Tuning a minibinder against a SWIM-type domain protein

The starting design is a 64-residue minibinder that rests two helices and their connecting loop against the target, a SWIM-type domain-containing protein from Thermofilaceae. All structures and binding effects here are computed, not measured.

Target: MDEIARKAREVLRGNPPPELESLALAYRQLRSEFPGKSESWFYRAVYRALAGVETLREGHWLVKGFPELGDSRPFYNVWLAGGRYKCDCFYHAHGYSRERGICTHIAAVMLWRRQTRLSEFSPSGRQ

Starting binder: VSSLDDLSQEMKALFEFAWRKFEEYRAAQGRPPPTVSDEDMLEYTEFWAENLARITAEFKRLRA

Predicted starting complex, target first:
């Protein structure tokens, strides 16, 4: 667990090890798109992307939950429908409905997907 | 240590199992299979939340 936190901090500082360069690029892209989000928000998104995002089926991802990041559930569903990302954390939140923005679970899926695409452009022959 | 990699694989397997249970639930009602749509996903998350402990226990028992 401390290892994932260390890696997330390296990504945020802009000093990633080689295996995290694609994630660091994805983070910089996301930061430019959401300039109003805090460093803590990005830390949590990067942490989640490192710790566990799984594709279950087309347009449907699973994001692992962590109590130390403020999660009350062990995992969350994220899906893409009608061109918009959704997460069931809004639905299960204590009577609140968020109609704008994205949560860090959605951000983690966006980072995870982008890092995969960015790795595919790399000519390094990574395995 | 490789136990974290095992947790990720186990997590995926559990949720694929849970989706199959939801498919069975829908089929038992004579309804079409669920899709990745807002309506079906919200129904799925309620189904799963209501049945999580039972589905998890069944998953672990079948893997024994």
């Amino acid at each position: 667990m401390d290892e994932i936190a260390r890696k997330a901090r390296e990504v945020l500082r802009g000093n990633p090890p080689p295996e995290l360069e694609s994630l660091a690029l994805a983070y910089r892209q996301l930061r430019s798109e959401f300039p109003g989000k805090s460093e803590s928000w990005f830390y949590r998104a990067v942490y989640r992307a490192l710790a566990g995002v799984e594709t279950l089926r087309e347009g449907h991802w699973l994001v692992k939950g962590f109590p130390e990041l403020g999660d009350s559930r062990p995992f969350y569903n994220v899906w893409l429908a009608g061109g918009r990302y959704k997460c069931d954390c809004f639905y299960h939140a204590h009577g609140y409905s968020r109609e704008r923005g994205i949560c860090t679970h959605i951000a983690a899926v966006m980072l995870w997907r982008r890092q995969t695409r960015l790795s595919e452009f790399s000519p390094s022959g990574r395995q | 240590v490789s136990s974290l990699d095992d947790l990720s694989q186990e997590m995926k397997a559990l949720f694929e199992f849970a989706w199959r249970k939801f498919e069975e639930y829908r089929a038992a009602q004579g309804r079409p299979p669920p899709t990745v749509s807002d309506e079906d996903m919200l129904e799925y998350t309620e189904f799963w939340a209501e049945n999580l402990a039972r589905i998890t226990a069944e998953f672990k028992r079948l893997r024994a």

On the binder's first helix, Met11, Phe15 and Trp19 cover target strand residues including Leu56, His60, Leu62 and Phe75. Loop residue Val36 touches target Arg57. On the second helix, Asp38, Met41, Leu42, Thr45 and Glu46 meet a patch around target Trp79, Lys86, Asp88 and Tyr91. Every mutation is in the binder, and each mutant is compared with the reference, the best design so far.

Could you say whether Asp38→Asn with Met41→Phe favours binding?

Result: No, the prediction is strongly unfavourable, with no reliable pose. Asn lacks the charge that pairs with target Lys86, and a rigid ring may not fit where Met41 lies against target His60, Asn77 and Trp79.

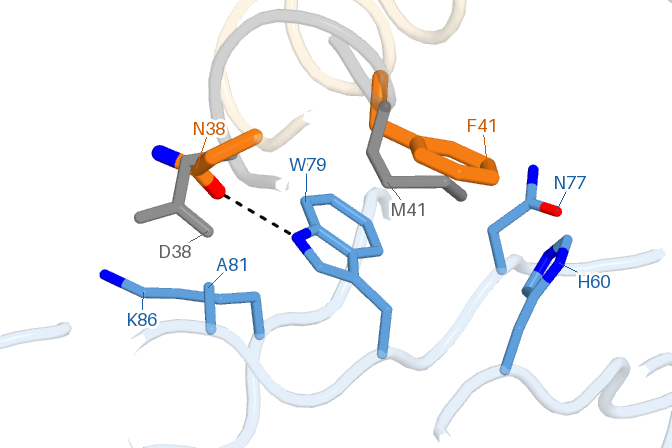
Asp38→Asn and Met41→Phe near target His60, Trp79 and Lys86, with old side chains gray, new ones orange and target residues blue. Each close-up shows one of several predicted models, with close polar atoms joined by dashes; only those that persist from model to model count as bonds in the text.

Would you expect Trp19→Gln with Met41→Tyr to destabilise the complex?

Result: Yes, severe destabilisation is predicted, and the binder's placement is uncertain. Position 41 again receives a ring, but removing the indole that covers target Arg57 and His60 could also be responsible.

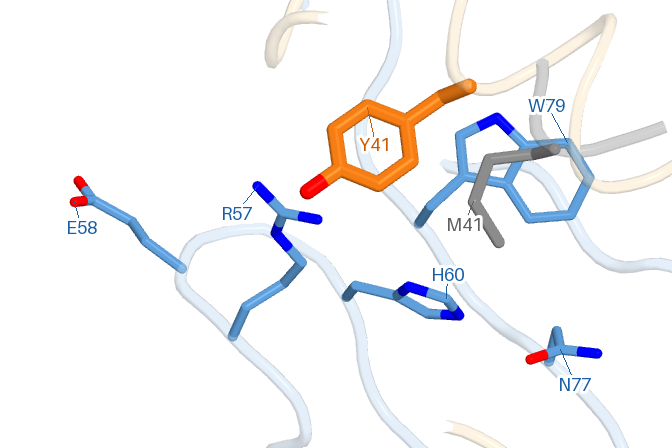
Met41→Tyr near target His60, Asn77 and Trp79.

Do Leu7→Ile, Phe15→Arg, Trp19→Tyr and Glu46→Asn make the binder less effective?

Result: Yes, far less effective in prediction, with no convincing pose. Arg would bring charge onto greasy target Leu56, Leu62 and Phe75, a plausible cost, though the mutations cannot be separated.

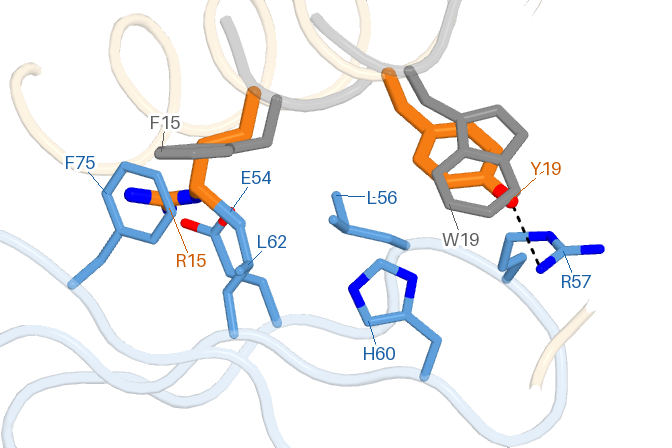
Phe15→Arg and Trp19→Tyr near target Leu56, Arg57, His60 and Leu62.

Should we expect Phe15→Trp with Leu42→Phe to boost binding?

Result: No, expect a steep decline; no dependable complex emerges. Both mutations enlarge side chains already in contact, Phe15 with target Leu62 and its neighbours and Leu42 with target Trp79 and Tyr91, so crowding is possible.

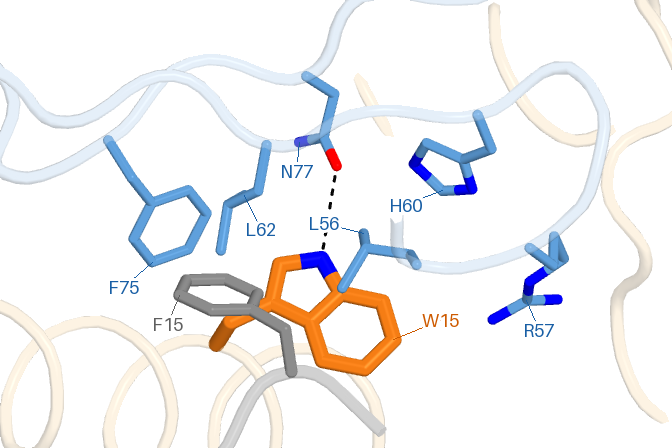
Phe15→Trp near target Leu56, Leu62 and Phe75.

Does the mutant with Glu46→Asp and Ala49→Pro outperform the reference?

Result: No, it is predicted to underperform badly and lacks a trustworthy pose. Shorter Asp may miss the hydrogen bond to target Tyr91, while proline tends to break helices.

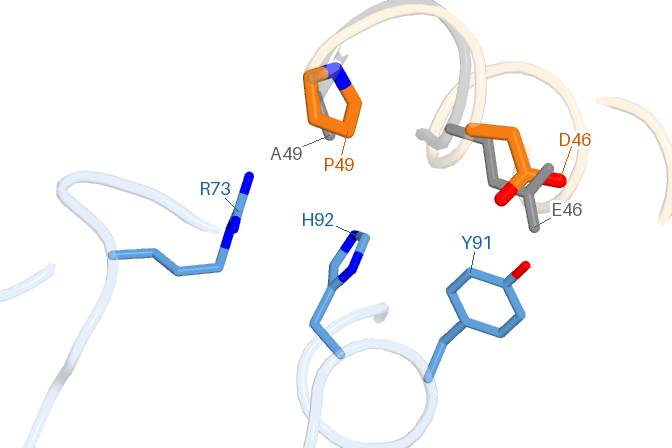
Glu46→Asp and Ala49→Pro, overlaid on the reference pose, near target Arg73, Tyr91 and His92.

Where does the mutant with Met11→Arg, Trp19→Ala, Val36→Ile and Glu46→Lys land relative to the reference?

Result: Far below it in prediction, without a settled pose. Among several possible causes, Arg11 would put positive charge beside target Lys64, and Ala19 offers little to cover target Arg57 and His60.

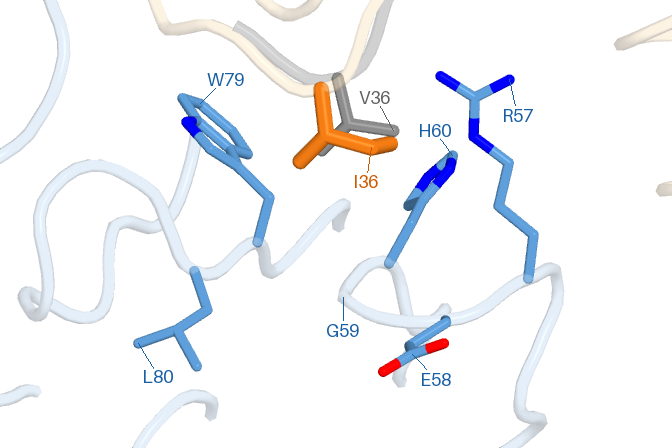
Val36→Ile near target Arg57, His60 and Trp79.

Is Met41→Phe with Glu46→Asp a favourable change?

Result: No, it is computed to be very unfavourable, with no reliable placement. Every ring tried at 41 accompanies a large loss, suggesting that flexible Met better suits the space beside target Trp79, although no ring is tested alone.

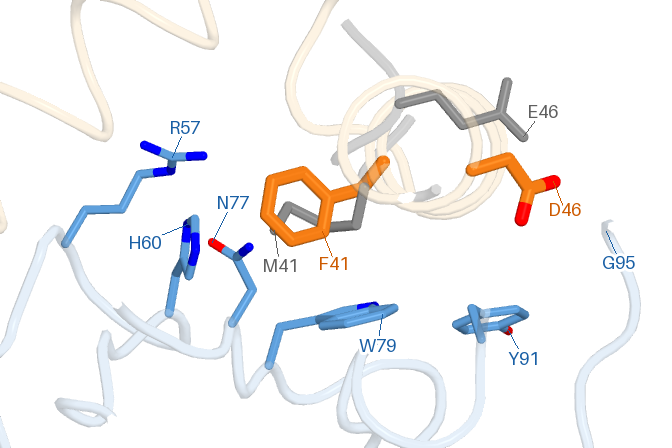
Met41→Phe and Glu46→Asp near target His60, Trp79 and Tyr91.

Would Asp38→Glu with Glu46→Met destabilise the complex?

Result: Yes, the complex is predicted to be less stable. Glu38 keeps the salt bridge to target Lys86 but loses the hydrogen bond to target Trp79. Met46 still touches target Tyr91 but gives up that hydrogen bond too. Precise polar pairing seems to matter on this patch.

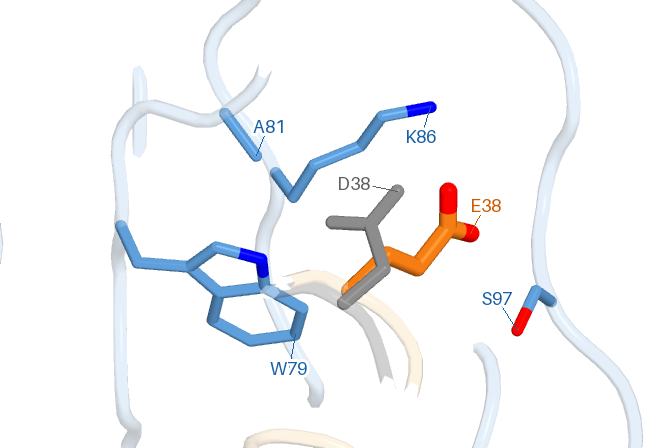
Asp38→Glu near target Trp79 and Lys86.

Do Val36→Ala and Ala49→Glu render the binder less effective?

Result: Yes, less effective as modelled. Glu49 gains a salt bridge to target Arg73, but the smaller Ala36 retains target Arg57 while losing His60 and Trp79. The pose shifts and binder Trp19 loses its contacts. A new salt bridge does not guarantee a net gain.

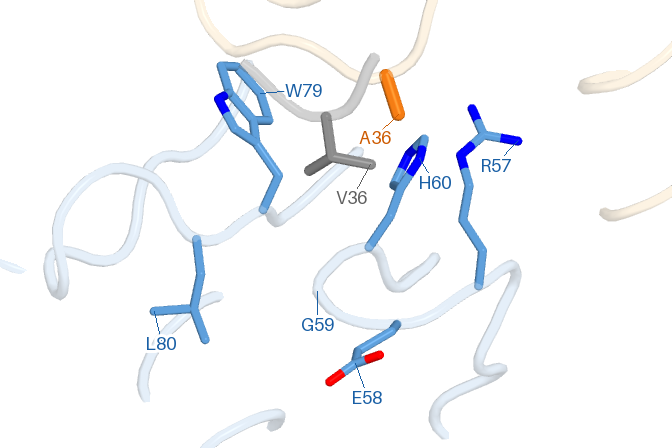
Val36→Ala near target Arg57, His60 and Trp79.

Should Phe15→Leu with Tyr44→Phe boost binding?

Result: No, expect a decline. Leu15 reaches target Leu62 but no longer Leu56 or Phe75, and binder Met11 slips off target Leu62. Position 44 only grazes the target either way, so thinner packing by the first helix is the likelier cause.

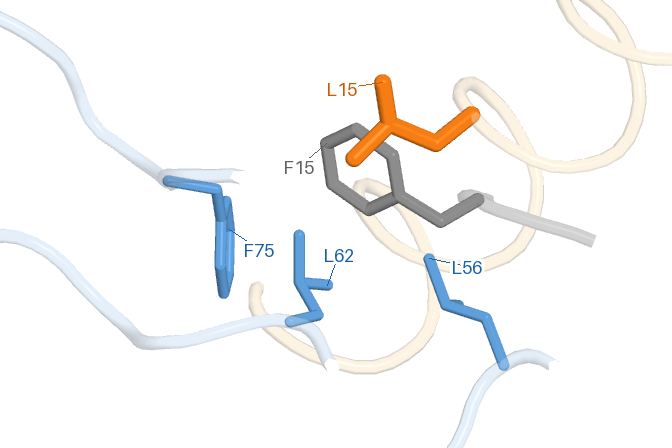
Phe15→Leu near target Leu56, Leu62 and Phe75.

Does the mutant with Ser8→Asn, Phe15→Gln, Ala49→Gly and Glu50→Lys outperform the reference?

Result: Yes, it is predicted to outperform, and becomes the reference with all four mutations. Asn8 trades a hydrogen bond to target Glu54 for bonds to target Lys64 and the Ala51 backbone. Gln15 preserves packing on target Leu56, Leu62 and Phe75, so a ring is not required. Positions 49 and 50 make little or no contact, and no single mutation can take the credit.

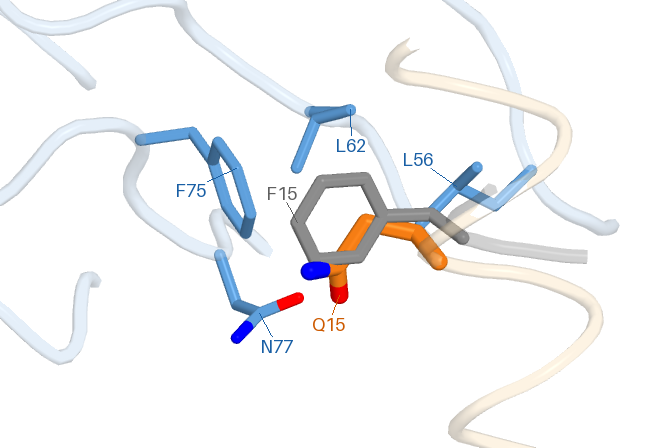
Phe15→Gln near target Leu56, Leu62 and Phe75.

Where does the mutant with Thr45→Ala and Leu52→Tyr land?

Result: Above the reference in prediction, and both mutations carry forward. Leu52 only brushes target Arg73, whereas Tyr52 lies along the target's Ser72, Arg73 and Pro74 and hydrogen-bonds to Ser72. Ala45 gives up a hydrogen bond to target Asp88 but packs against it and Trp79. The pose shifts: binder Leu14 reaches target Pro74, Asn8 exchanges its Ala51 bond for one to target Glu54, and Trp19 disengages. The added loop contact plausibly outweighs the losses.

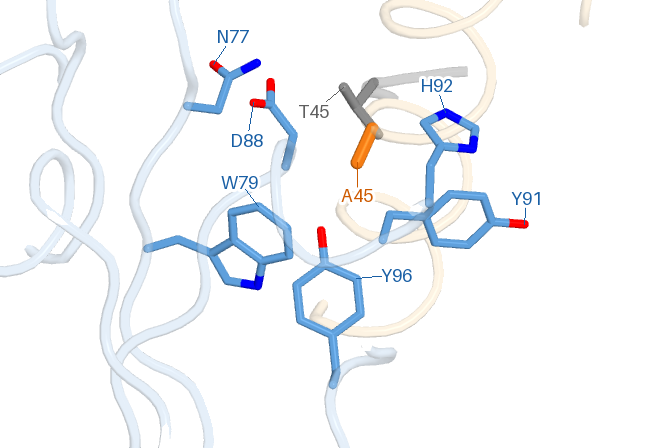
Thr45→Ala near target Trp79, Asp88 and Tyr91.

Would you call Gln15→Asp with Lys50→Tyr favourable?

Result: No, it is predicted to be highly unfavourable, leaving no credible pose. Lys50 has no steady contact, so suspicion falls on placing short, charged Asp against hydrophobic target Leu56, Leu62 and Phe75.

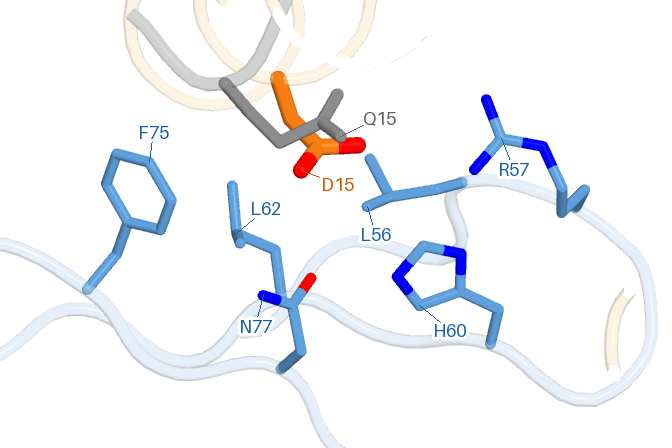
Gln15→Asp near target Leu56, Leu62 and Phe75.

Would you expect Leu14→Val with Tyr44→Phe to destabilise the complex?

Result: Yes, marked destabilisation is predicted. Shorter Val14 loses target Pro74 and Phe75, and binder Leu7 and Asn8 also lose contacts, although Trp19 regains its own. Phe44 still packs against target Asn77. Lost reach at 14 is a likely cause, but both mutants lacking the Tyr44 hydroxyl fare worse.

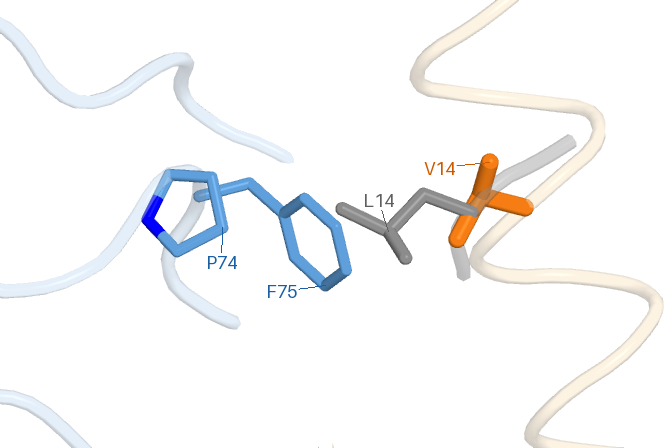
Leu14→Val near target Pro74 and Phe75.

Do Met11→Lys and Gln15→Leu make the binder less effective?

Result: Yes, much less effective in prediction, with its position unresolved. Met11 spans target Glu54, Leu62, Lys64 and Phe75, where a charge may be hard to bury. Leu15 also features in an earlier decline, so either could contribute.

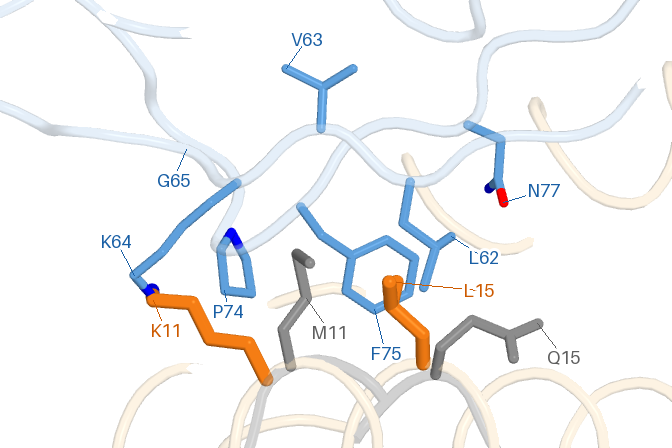
Met11→Lys and Gln15→Leu, overlaid on the reference pose, near target Leu62, Lys64 and Phe75.

Should we expect Leu42→Glu with Tyr52→Glu to boost binding?

Result: No, expect a sharp decline. Glu42 leaves target Trp79, and Glu52 makes no steady contact despite the positive Arg73 on the target loop. Both sites appear to need a packing surface more than a negative charge.

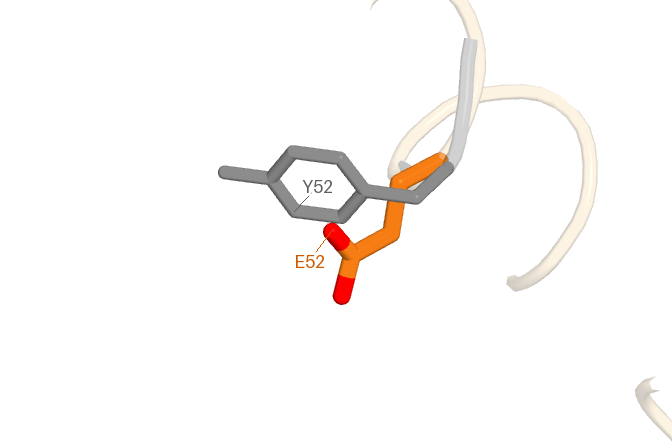
Tyr52→Glu, with the old binder overlaid on the new pose and no target residue near enough to draw.

Does the mutant with Asp5→Ser and Val36→Asp outperform the reference?

Result: Yes, it is predicted to outperform, and both mutations are kept. Asp36 retains Val's packing against target Arg57 and adds a salt bridge to it. Position 5 has no steady contact before or after, making the charge pair the likelier reason, though binder Leu4 also gains contact with target Ala51.

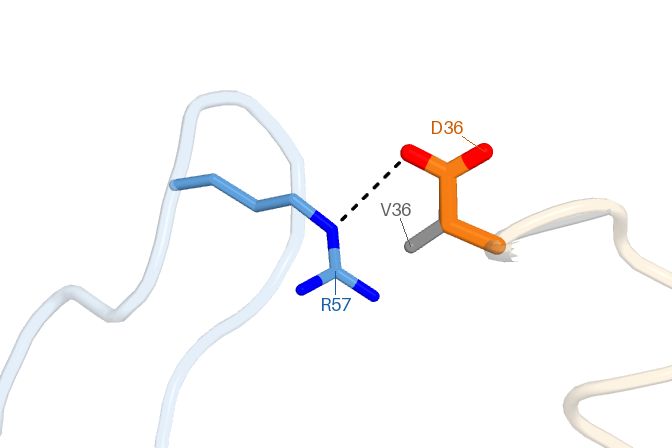
Val36→Asp beside target Arg57.

Where does the mutant with Glu46→Trp and Tyr52→Lys land?

Result: Far below the reference in prediction. Trp46 loses the contact with target Tyr91. Lys52 touches target Arg73, a like charge, and loses target Pro74 and the hydrogen bond to Ser72. Neither replacement appears to match the surface it faces.

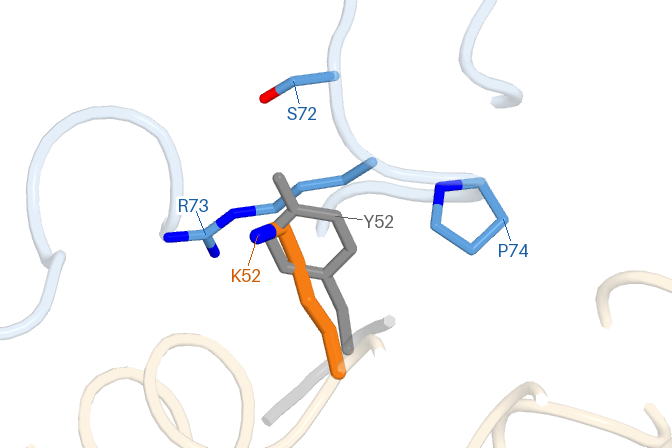
Tyr52→Lys near target Ser72, Arg73 and Pro74.

The best design carries Asp5→Ser, Ser8→Asn, Phe15→Gln, Val36→Asp, Thr45→Ala, Ala49→Gly, Glu50→Lys and Leu52→Tyr. It is predicted to bind far better than the start, with a confidently modelled interface.

Final binder: VSSLSDLNQEMKALQEFAWRKFEEYRAAQGRPPPTDSDEDMLEYAEFWGKNYARITAEFKRLRA

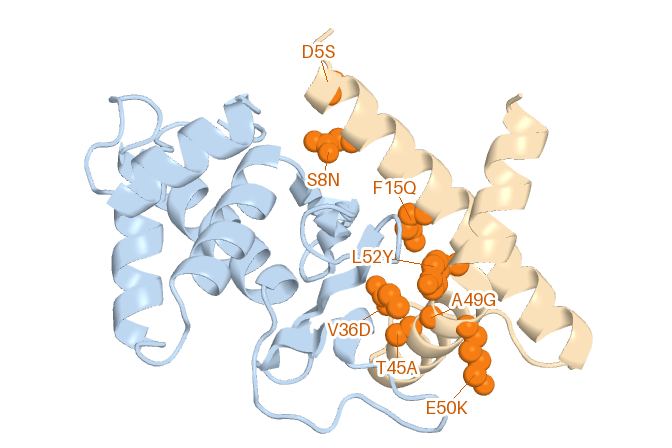
The final complex, with the target pale blue, the binder pale orange and side chains that differ from the start as orange spheres.

The predictions favour uncharged side chains with enough reach at binder positions 11, 14 and 15, here Met, Leu and Gln, over target Leu56, Leu62, Pro74 and Phe75, with Asn8 bonding to target Glu54. They favour Asp at 36 and 38, pairing with target Arg57 and Lys86. Around target Trp79 they favour flexible Met41, aliphatic Leu42 and small Ala45, with Tyr44 against target Asn77 and Glu46 against target Tyr91. Aromatic Trp48 and Tyr52 cover the target stretch from Ser72 to Phe75.

They disfavour charges at 11, 15, 42 and 52, rings at 41 and 42, Trp or Leu at 15, a shorter side chain at 14, proline within the second helix, and replacing Glu46. Because the mutations always come in groups, each preference is an inference.